# Fitting a minibinder to a Nudix hydrolase

An exposed β-sheet poses an awkward chemical problem. Its greasy side chains lie among charged ones, and any polar group that a binder buries there must be compensated for the water it loses. The site on this target, a Nudix hydrolase domain-containing protein, combines such strands with neighboring helices and loops.

Target sequence: MSKEKFTLRGAVYLILTKGNQILLLRRANTGWKDGEYSLVAGHLDGNETVAKAMAREAKEEAGIEIKPEDLKVVHFVHHISNYEFVDFYLTTEKWQGKPEIMEPDKCDDLSWFPLEDLPENMVDNVRVALDNYKNGITFSEYRWK

Starting binder, 68 residues: NQEVAQELIEAMFKLGENGDQPALDVYKIERDGKRYLVFELYRVDKDGNEELVAEYEFFLSDVSDDDQ

Predicted starting complex, target first:
């Protein structure tokens, strides 16, 4: 029996792979973890499914077209920071277009990296999530600090 | 919690295979001194109609652990 509901914020992260490489995005001029690599990602805007949000962010940040029905959630995280989130990590085998930086004010590198040799300067919660995903973990928890 | 997580993801995948869009409501509840994360999975058809398909609960903590 529930006494009270507490809502969480949603975020989506794209695990886009090509062969043994993964697409990473380096943050710039955002005021948080600038100079560190993360994934194409964003917050849920409301009135949208997780897959639709991921497709929207992929277009906005990397200029690629992904059909929501081609996306699959493969990992998700109960994530505690200044806010409480559920971070969904999604993958797809199909997209159209070549990834390119569409938001140069917030991103200064968008490149493929070997999945087995990720850069050392990754945003920590993303690095942990990718490690968990690679180890076959579907649900995890992450707390900053 | 891993088995429940696998069931949720599989259910979402099956909805996508059928041409429906999965949607989630996510919230926390307290029950019998324990806290849970709850996912309500909905099927959203092309016209935007929503139907609750399943609920999934993830144990997080005992209430006394979080009061500190």
């Amino acid at each position: 029996m529930s006494k009270e509901k507490f809502t969480l914020r949603g975020a989506v992260y794209l695990i886009l792979t090509k062969g043994n490489q993964i697409l990473l995005l380096r943050r710039a001029n955002t005021g948080w973890k600038d100079g560190e690599y993360s994934l194409v990602a964003g917050h849920l805007d409301g009135n949208e499914t997780v897959a639709k949000a991921m497709a929207r962010e992929a277009k906005e940040e990397a200029g690629i077209e992904i059909k929501p029905e081609d996306l699959k959630v493969v990992h998700f995280v109960h994530h505690i920071s200044n806010y409480e989130f559920v971070d969904f990590y999604l993958t797809t085998e199909k997209w159209q277009g070549k990834p390119e930086i569409m938001e140069p004010d917030k991103c200064d590198d968008l490149s493929w990296f070997p999945l087995e040799d990720l850069p050392e300067n990754m945003v920590d919660n993303v690095r942990v999530a990718l490690d968990n995903y690679k180890n076959g973990i579907t649900f995890s928890e992450y707390r900053w600090k | 919690n891993q088995e429940v997580a696998q069931e949720l993801i599989e259910a979402m995948f099956k909805l996508g295979e059928n041409g429906d869009q999965p949607a989630l409501d996510v919230y926390k509840i307290e029950r019998d001194g324990k806290r849970y994360l709850v996912f309500e999975l909905y099927r959203v058809d092309k016209d935007g109609n929503e139907e609750l398909v399943a609920e999934y609960e993830f144990f997080l903590s005992d209430v006394s652990d979080d009061d500190q």

A script chose the substitutions, applying each round's to the running best. Every structure here was computed, as was every gain, loss or tie in binding; nothing was measured.

## Round 1: Q21N/R31Q

Q21N shortened an amide in a binder loop, and R31Q removed a charge from the first strand. Neither old residue had identifiable contacts, because the starting design could not be placed reliably on the target. The complex was predicted to form about as readily as before. Its geometry remained uncertain, and the start stayed the running best.

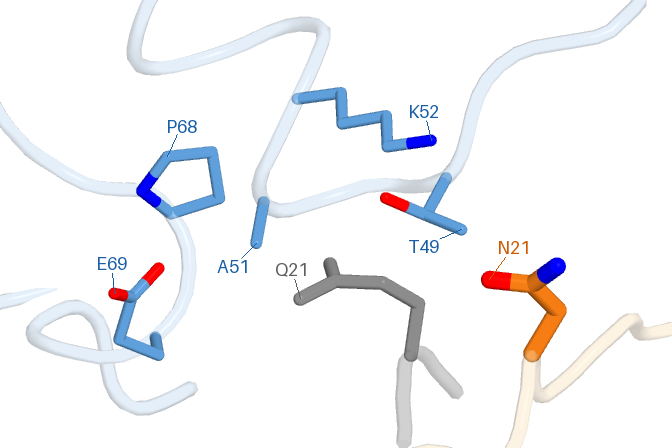
Q21N with target Thr49, Lys52 and Glu69, showing the old side chain in gray, the new one in orange and target residues in blue. The close-ups each come from a single predicted structure, whose polar contacts are dashed; the text follows the consensus of the predictions, so the two can differ.

## Round 2: I9W/L60T

The binder's helical Ile9 became a bulky tryptophan and its loop Leu60 a polar threonine, neither having a known partner. This variant was predicted to bind less avidly and was dropped. No dependable pose emerged to explain why.

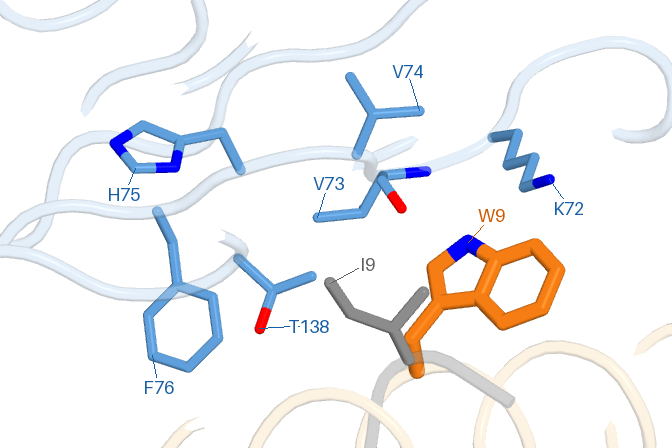
I9W with target Lys72, Val73, Phe76 and Thr138.

## Round 3: N1S

Serine replaced the binder's first residue, an asparagine with no established contacts. Predicted binding held roughly level. Exchanging small polar residues at a chain end is a mild change, and it was not kept.

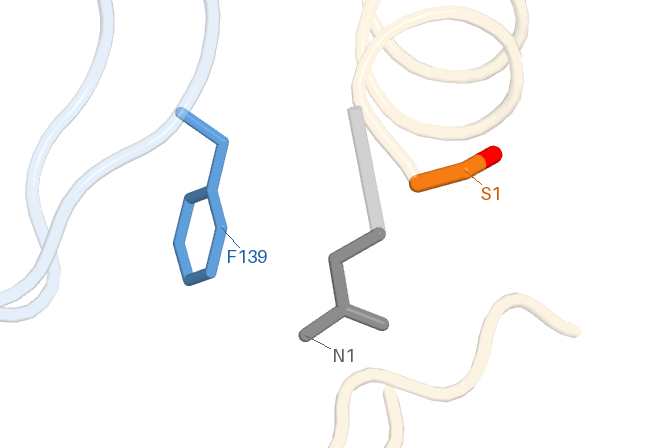
N1S with target Phe139.

## Round 4: L8M/Y27F

The binder's helical Leu8 became a more flexible methionine, while strand residue Tyr27 lost its hydroxyl. Neither had a defined partner. There was reason to expect neither stronger nor weaker binding. The pose was still unresolved, and the start was retained.

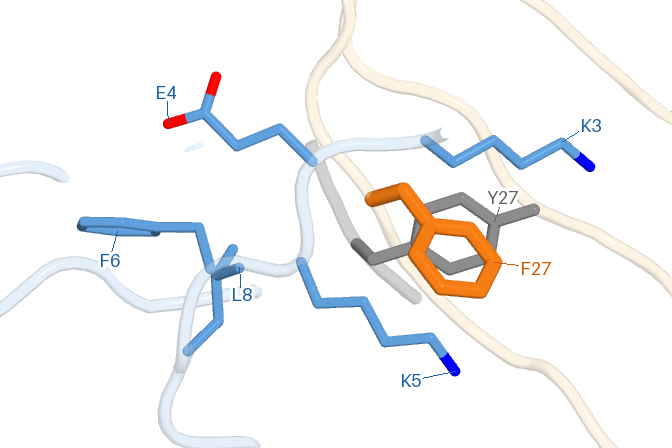
Y27F with target Lys5, Phe6 and Leu8.

## Round 5: A5N/V26F

Both substitutions enlarged binder side chains with unknown contacts, Ala5 in the helix and Val26 in the first strand. In the model, the pair appeared to leave the binder worse at binding, and it was discarded. Asparagine suits helices less well than alanine, but without a credible complex the cause stayed open.

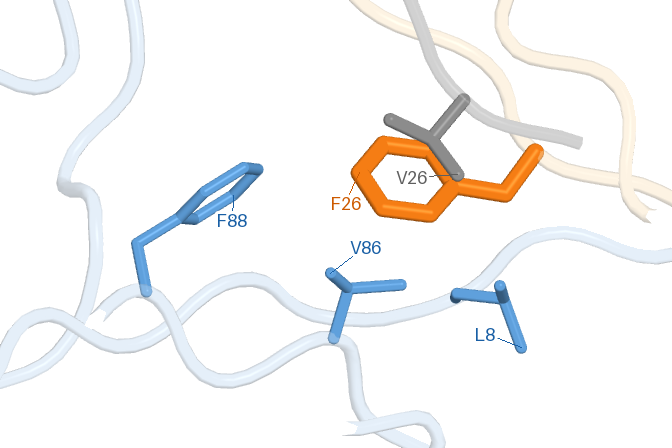
V26F with target Leu8, Val86 and Phe88.

## Round 6: A23G/L60S

The binder's strand residue Ala23 shrank to glycine and Leu60 to serine, again with no known contacts to lose. Affinity was expected to stay about where it was. The variant found no settled position and was not adopted.

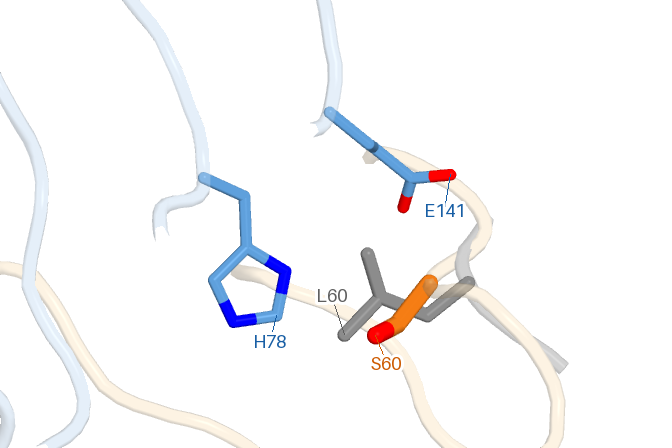
L60S with target His78 and Glu141.

## Round 7: K28Y/L60R

This pair took a positive charge from Lys28, in the binder's first strand, and put one at loop position 60. Neither original had an assigned partner. The complex was predicted to form less readily, for reasons the uncertain structure could not reveal, so the start remained.

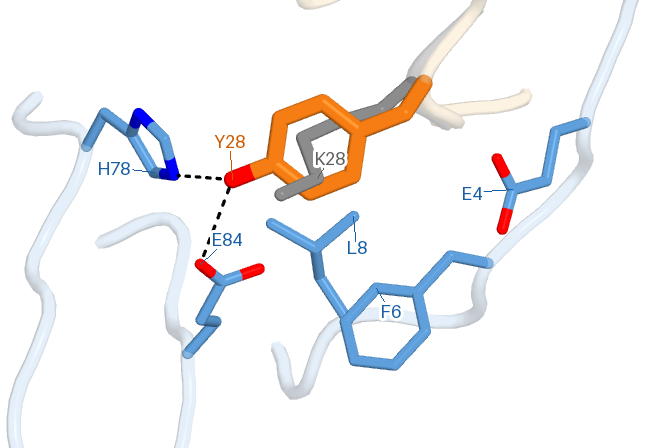
K28Y with target Phe6, Leu8 and Glu84.

## Round 8: Q6K/R31E

The binder's helical Gln6 gained a positive charge and Arg31 had its charge reversed, both without established contacts. The variant was expected to bind about as well as the running best. It also lacked a trustworthy pose and was set aside.

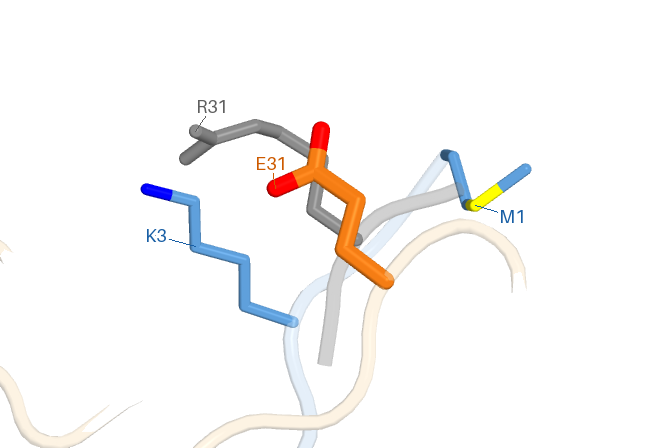
R31E with target Met1 and Lys3.

## Round 9: Q2M/Y27F

Methionine replaced Gln2 at the start of the binder's helix, alongside another try of Y27F. Neither old side chain had a known partner. Computed binding worsened, and the pair was dropped. Y27F had been tolerated in round 4, which cast some suspicion on Q2M, though no contacts supported this.

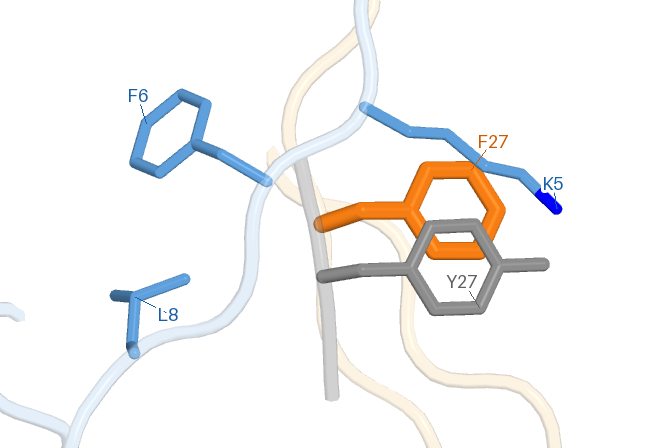
Y27F with target Lys5, Phe6 and Leu8.

## Round 10: I9Q/K28R

The binder's Ile9 became a polar glutamine, and Lys28 kept its charge as arginine. Neither had yet been located against the target. There was reason to expect stronger binding, and this became the running best.

A credible pose now appeared. Binder Gln9 lay against target Lys72 and hydrogen-bonded to the backbone of Val73. Binder Arg28 paired backbones with target Phe6, rested against Phe6 and Glu84, and formed a salt bridge with Glu84. Arginine's broad, flat charged group suits both packing and ion pairing, but either substitution might have settled the pose.

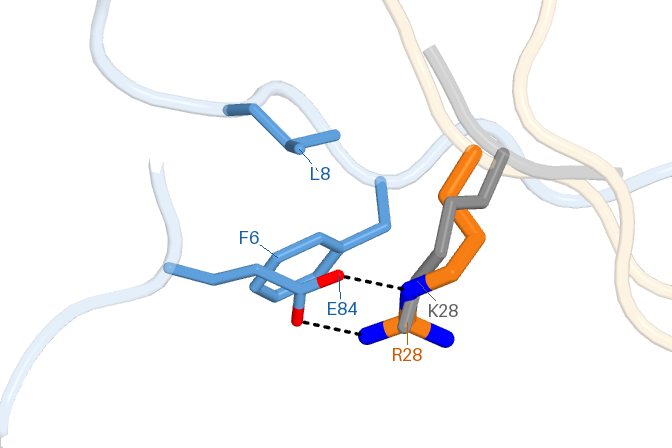
K28R with target Phe6, Leu8 and Glu84.

## Round 11: L8I/R28V

Binder Leu8, which touched target Phe76, became isoleucine, while valine replaced Arg28, the partner of target Phe6 and Glu84. The modelled binder appeared worse at binding and was rejected. Its pose was no longer reliable. Valine cannot make a salt bridge, a plausible cause, although the β-branched isoleucine may also have disturbed the helix.

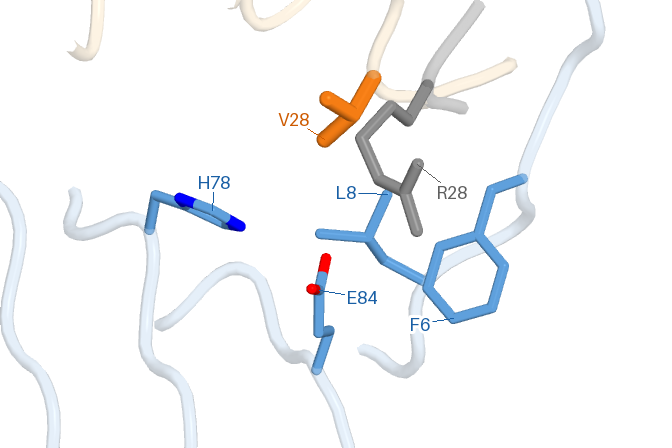
R28V with target Phe6, His78 and Glu84.

## Round 12: Q9F/V26I

Binder Gln9, which met target Lys72 and Val73, became phenylalanine. Binder Val26, resting on target Val86, grew to isoleucine. Predicted affinity decreased, so neither was kept. Again the pose became uncertain. Both aromatics tried at position 9 had now accompanied losses, suggesting limited room, though neither was tested alone.

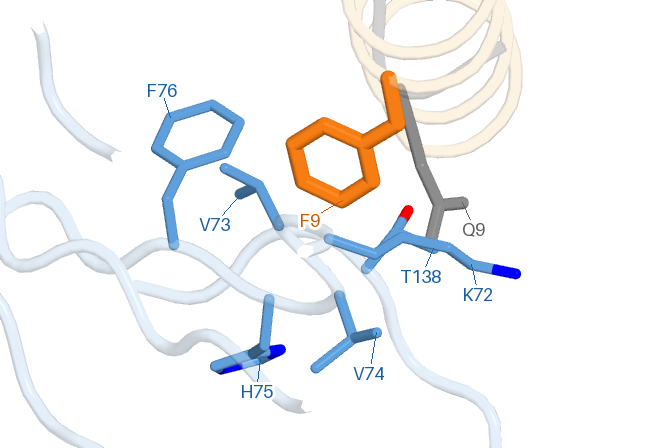
Q9F with target Lys72, Val73, Phe76 and Thr138.

## Round 13: F13N/G16N

Asparagine replaced two residues in the binder's helix: Phe13, which leaned on target Lys72, and Gly16, which had no consistent contact. The complex was predicted to form far more readily, making this the running best.

Binder Asn13 packed against target Lys72 and Val73 and hydrogen-bonded to the Val73 backbone. Binder Asn16 bonded to the backbone of target Pro68 and Leu71. Short amides probably suit this stretch because they can satisfy exposed main-chain groups, though the two shared the credit.

Elsewhere, binder Gln9 gained a bond to the backbone of target Val74, and binder Val26 paired backbones with target Leu8. Binder Asn1 lost touch with target Phe139.

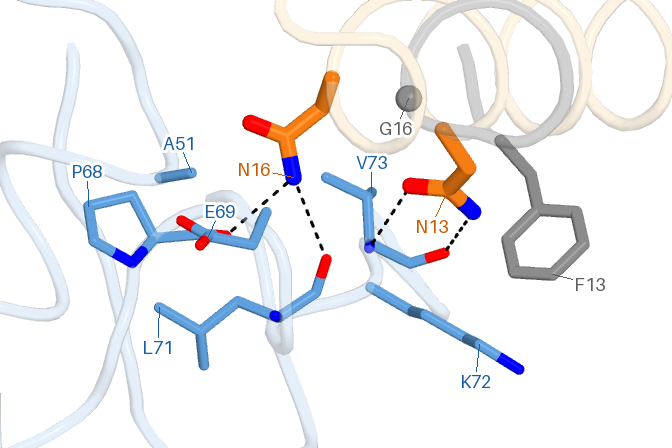
F13N/G16N with target Pro68, Leu71, Lys72 and Val73.

## Round 14: L60N

Leu60, in a binder loop, sat against target His78 and was changed to asparagine. The variant was predicted to bind far less avidly and was discarded.

The new amide did hydrogen-bond to target His78 and Glu141. Those bonds presumably failed to repay the lost nonpolar packing and the cost of shedding water. Serine had seemed harmless here in round 6, but that was paired with A23G, before there was a defined interface to damage.

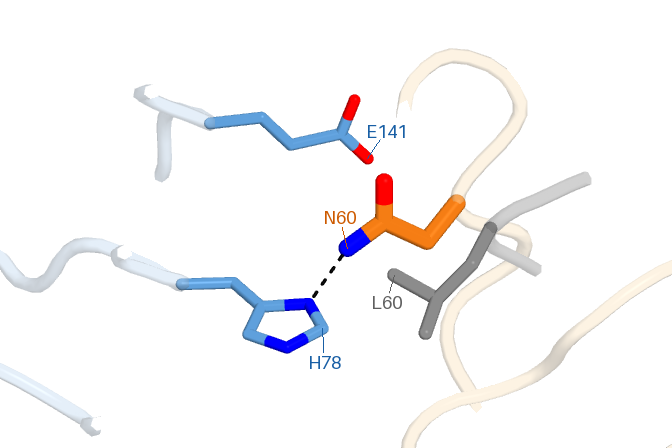
L60N with target His78 and Glu141.

## Round 15: Q9V

Binder Gln9 was bonded to the backbone of target Val73 and Val74 and touched Thr138 when valine took its place. Computed binding improved, and Val9 joined the running best.

Valine gave up the hydrogen bonds and nestled against target Val73, Phe76 and Thr138. A compact hydrophobe apparently fitted this patch better than an amide, consistent with the trouble that large rings had met. The similar Ile9 had given no clear pose at the start, but that design lacked the substitutions at 13, 16 and 28.

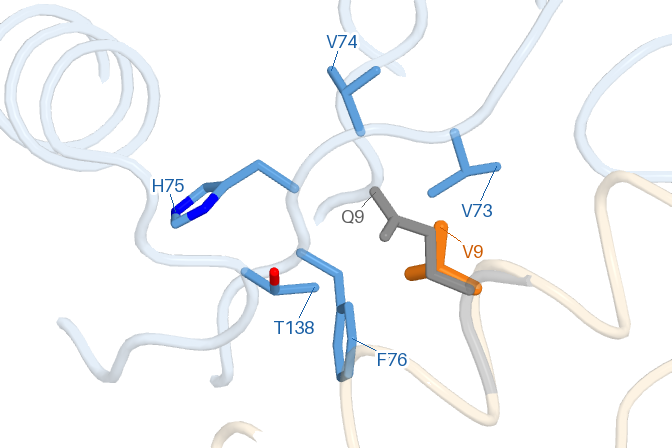
Q9V with target Val73, Phe76 and Thr138.

## Round 16: Q21T

Threonine replaced the binder's loop residue Gln21, which hydrogen-bonded to target Lys52. There was reason to expect weaker binding, and glutamine stayed.

Thr21 only grazed target Thr49 and was probably too short to make the bond. Asparagine's neutral showing in round 1 had come before any pose was established. Meanwhile, binder Leu60 gained contact with target Glu141, and binder Gln6 lost contact with target Thr138.

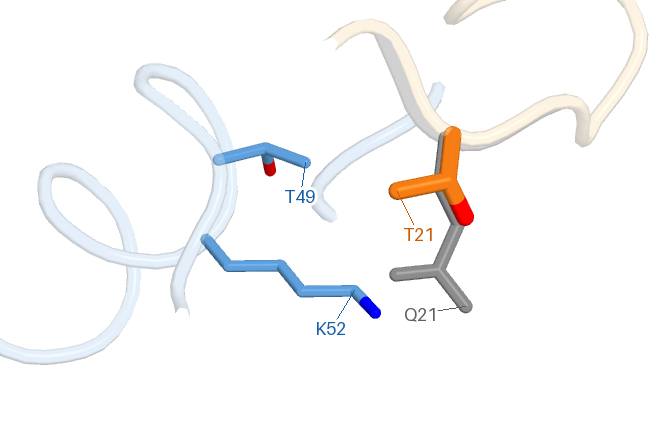
Q21T with target Thr49 and Lys52.

## Round 17: V26I/F58V

Binder Val26, backbone-paired with target Leu8, became isoleucine. Phe58, in the binder's third strand and touching target Phe76 and Phe139, became valine. In the model, the pair appeared to make a better binder, and it became the running best.

Ile26 kept the pairing and added packing against target Val86 and Phe88, while Val58 retained only Phe139. Binder Leu60 now touched target Glu141, and binder Ser61 bonded to that glutamate through backbone and side chain. Binder Ala5 lost contact with target Phe139.

Growing one residue and trimming another may have let the sheet sit more snugly. V26I had accompanied a loss in round 12, so its contribution alone remained unknown.

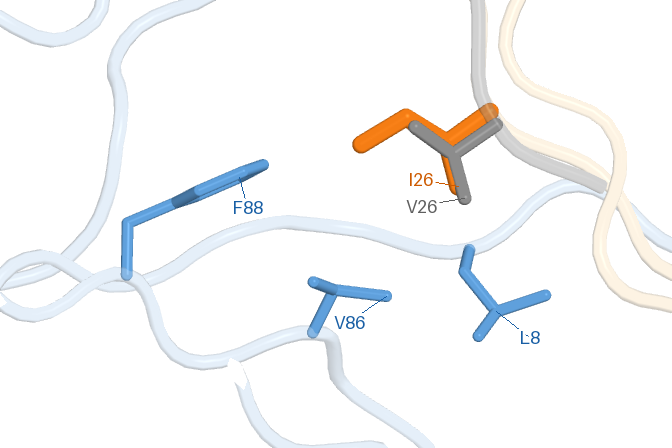
V26I with target Leu8, Val86 and Phe88.

## Round 18: Q21T/R31K

Binder Gln21, still bonded to target Lys52, again became threonine, while Arg31, which had no lasting contact, became lysine. Affinity was predicted to fall, and the running best stood.

Thr21 merely brushed target Thr49 and Lys52, and binder Lys31 lay near the like-charged target Lys3. Repulsion may have contributed, but Q21T alone had already been unfavorable.

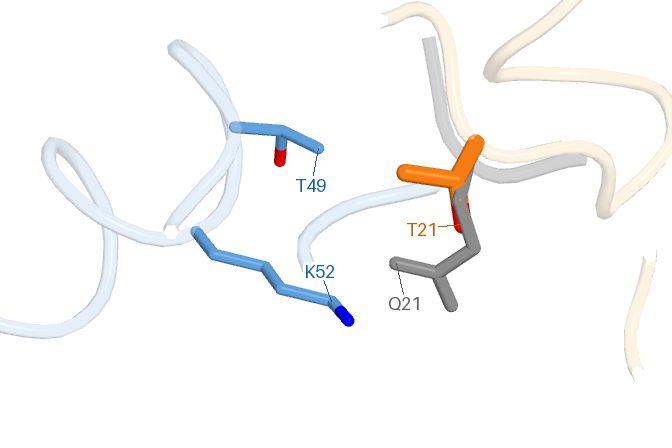
Q21T with target Thr49 and Lys52.

## The resulting design

The best design overall came from round 17 and carried I9V/F13N/G16N/V26I/K28R/F58V. It had a confidently modelled interface and was predicted to bind far better than the start.

Final sequence: NQEVAQELVEAMNKLNENGDQPALDIYRIERDGKRYLVFELYRVDKDGNEELVAEYEVFLSDVSDDDQ

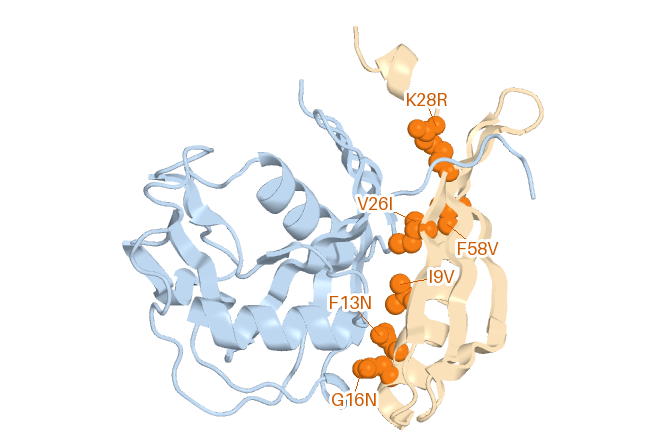
The final complex, with the target in pale blue, the binder in pale orange and side chains that differ from the start as orange spheres.

## What this target wants

The predictions favor a nonpolar center with closely fitted side chains. Binder Val9, alongside Ala5, Leu8 and Phe39, covered target Phe76. Binder Ile26 met target Val86 and Phe88, with Met12 and Leu24 also against Phe88. Binder Leu37 and Val58 covered target Phe139, and position 60 favored leucine against target His78.

Around that center, they favor polar groups with the right reach: asparagines at binder positions 13 and 16 for the target backbone between Pro68 and Val73, glutamine at 21 for target Lys52, and serine at 61 for target Glu141. The binder's first strand paired with target Phe6 and Leu8, with arginine at 28 bridging to target Glu84.

The clearest things to avoid, each tested alone, are asparagine at binder position 60 and threonine at 21. Paired substitutions also argue, less firmly, against aromatics at 9 and losing the positive charge at 28. Hydrogen bonds alone were a poor guide, since the predictions favored nonpolar packing over them at both 9 and 60.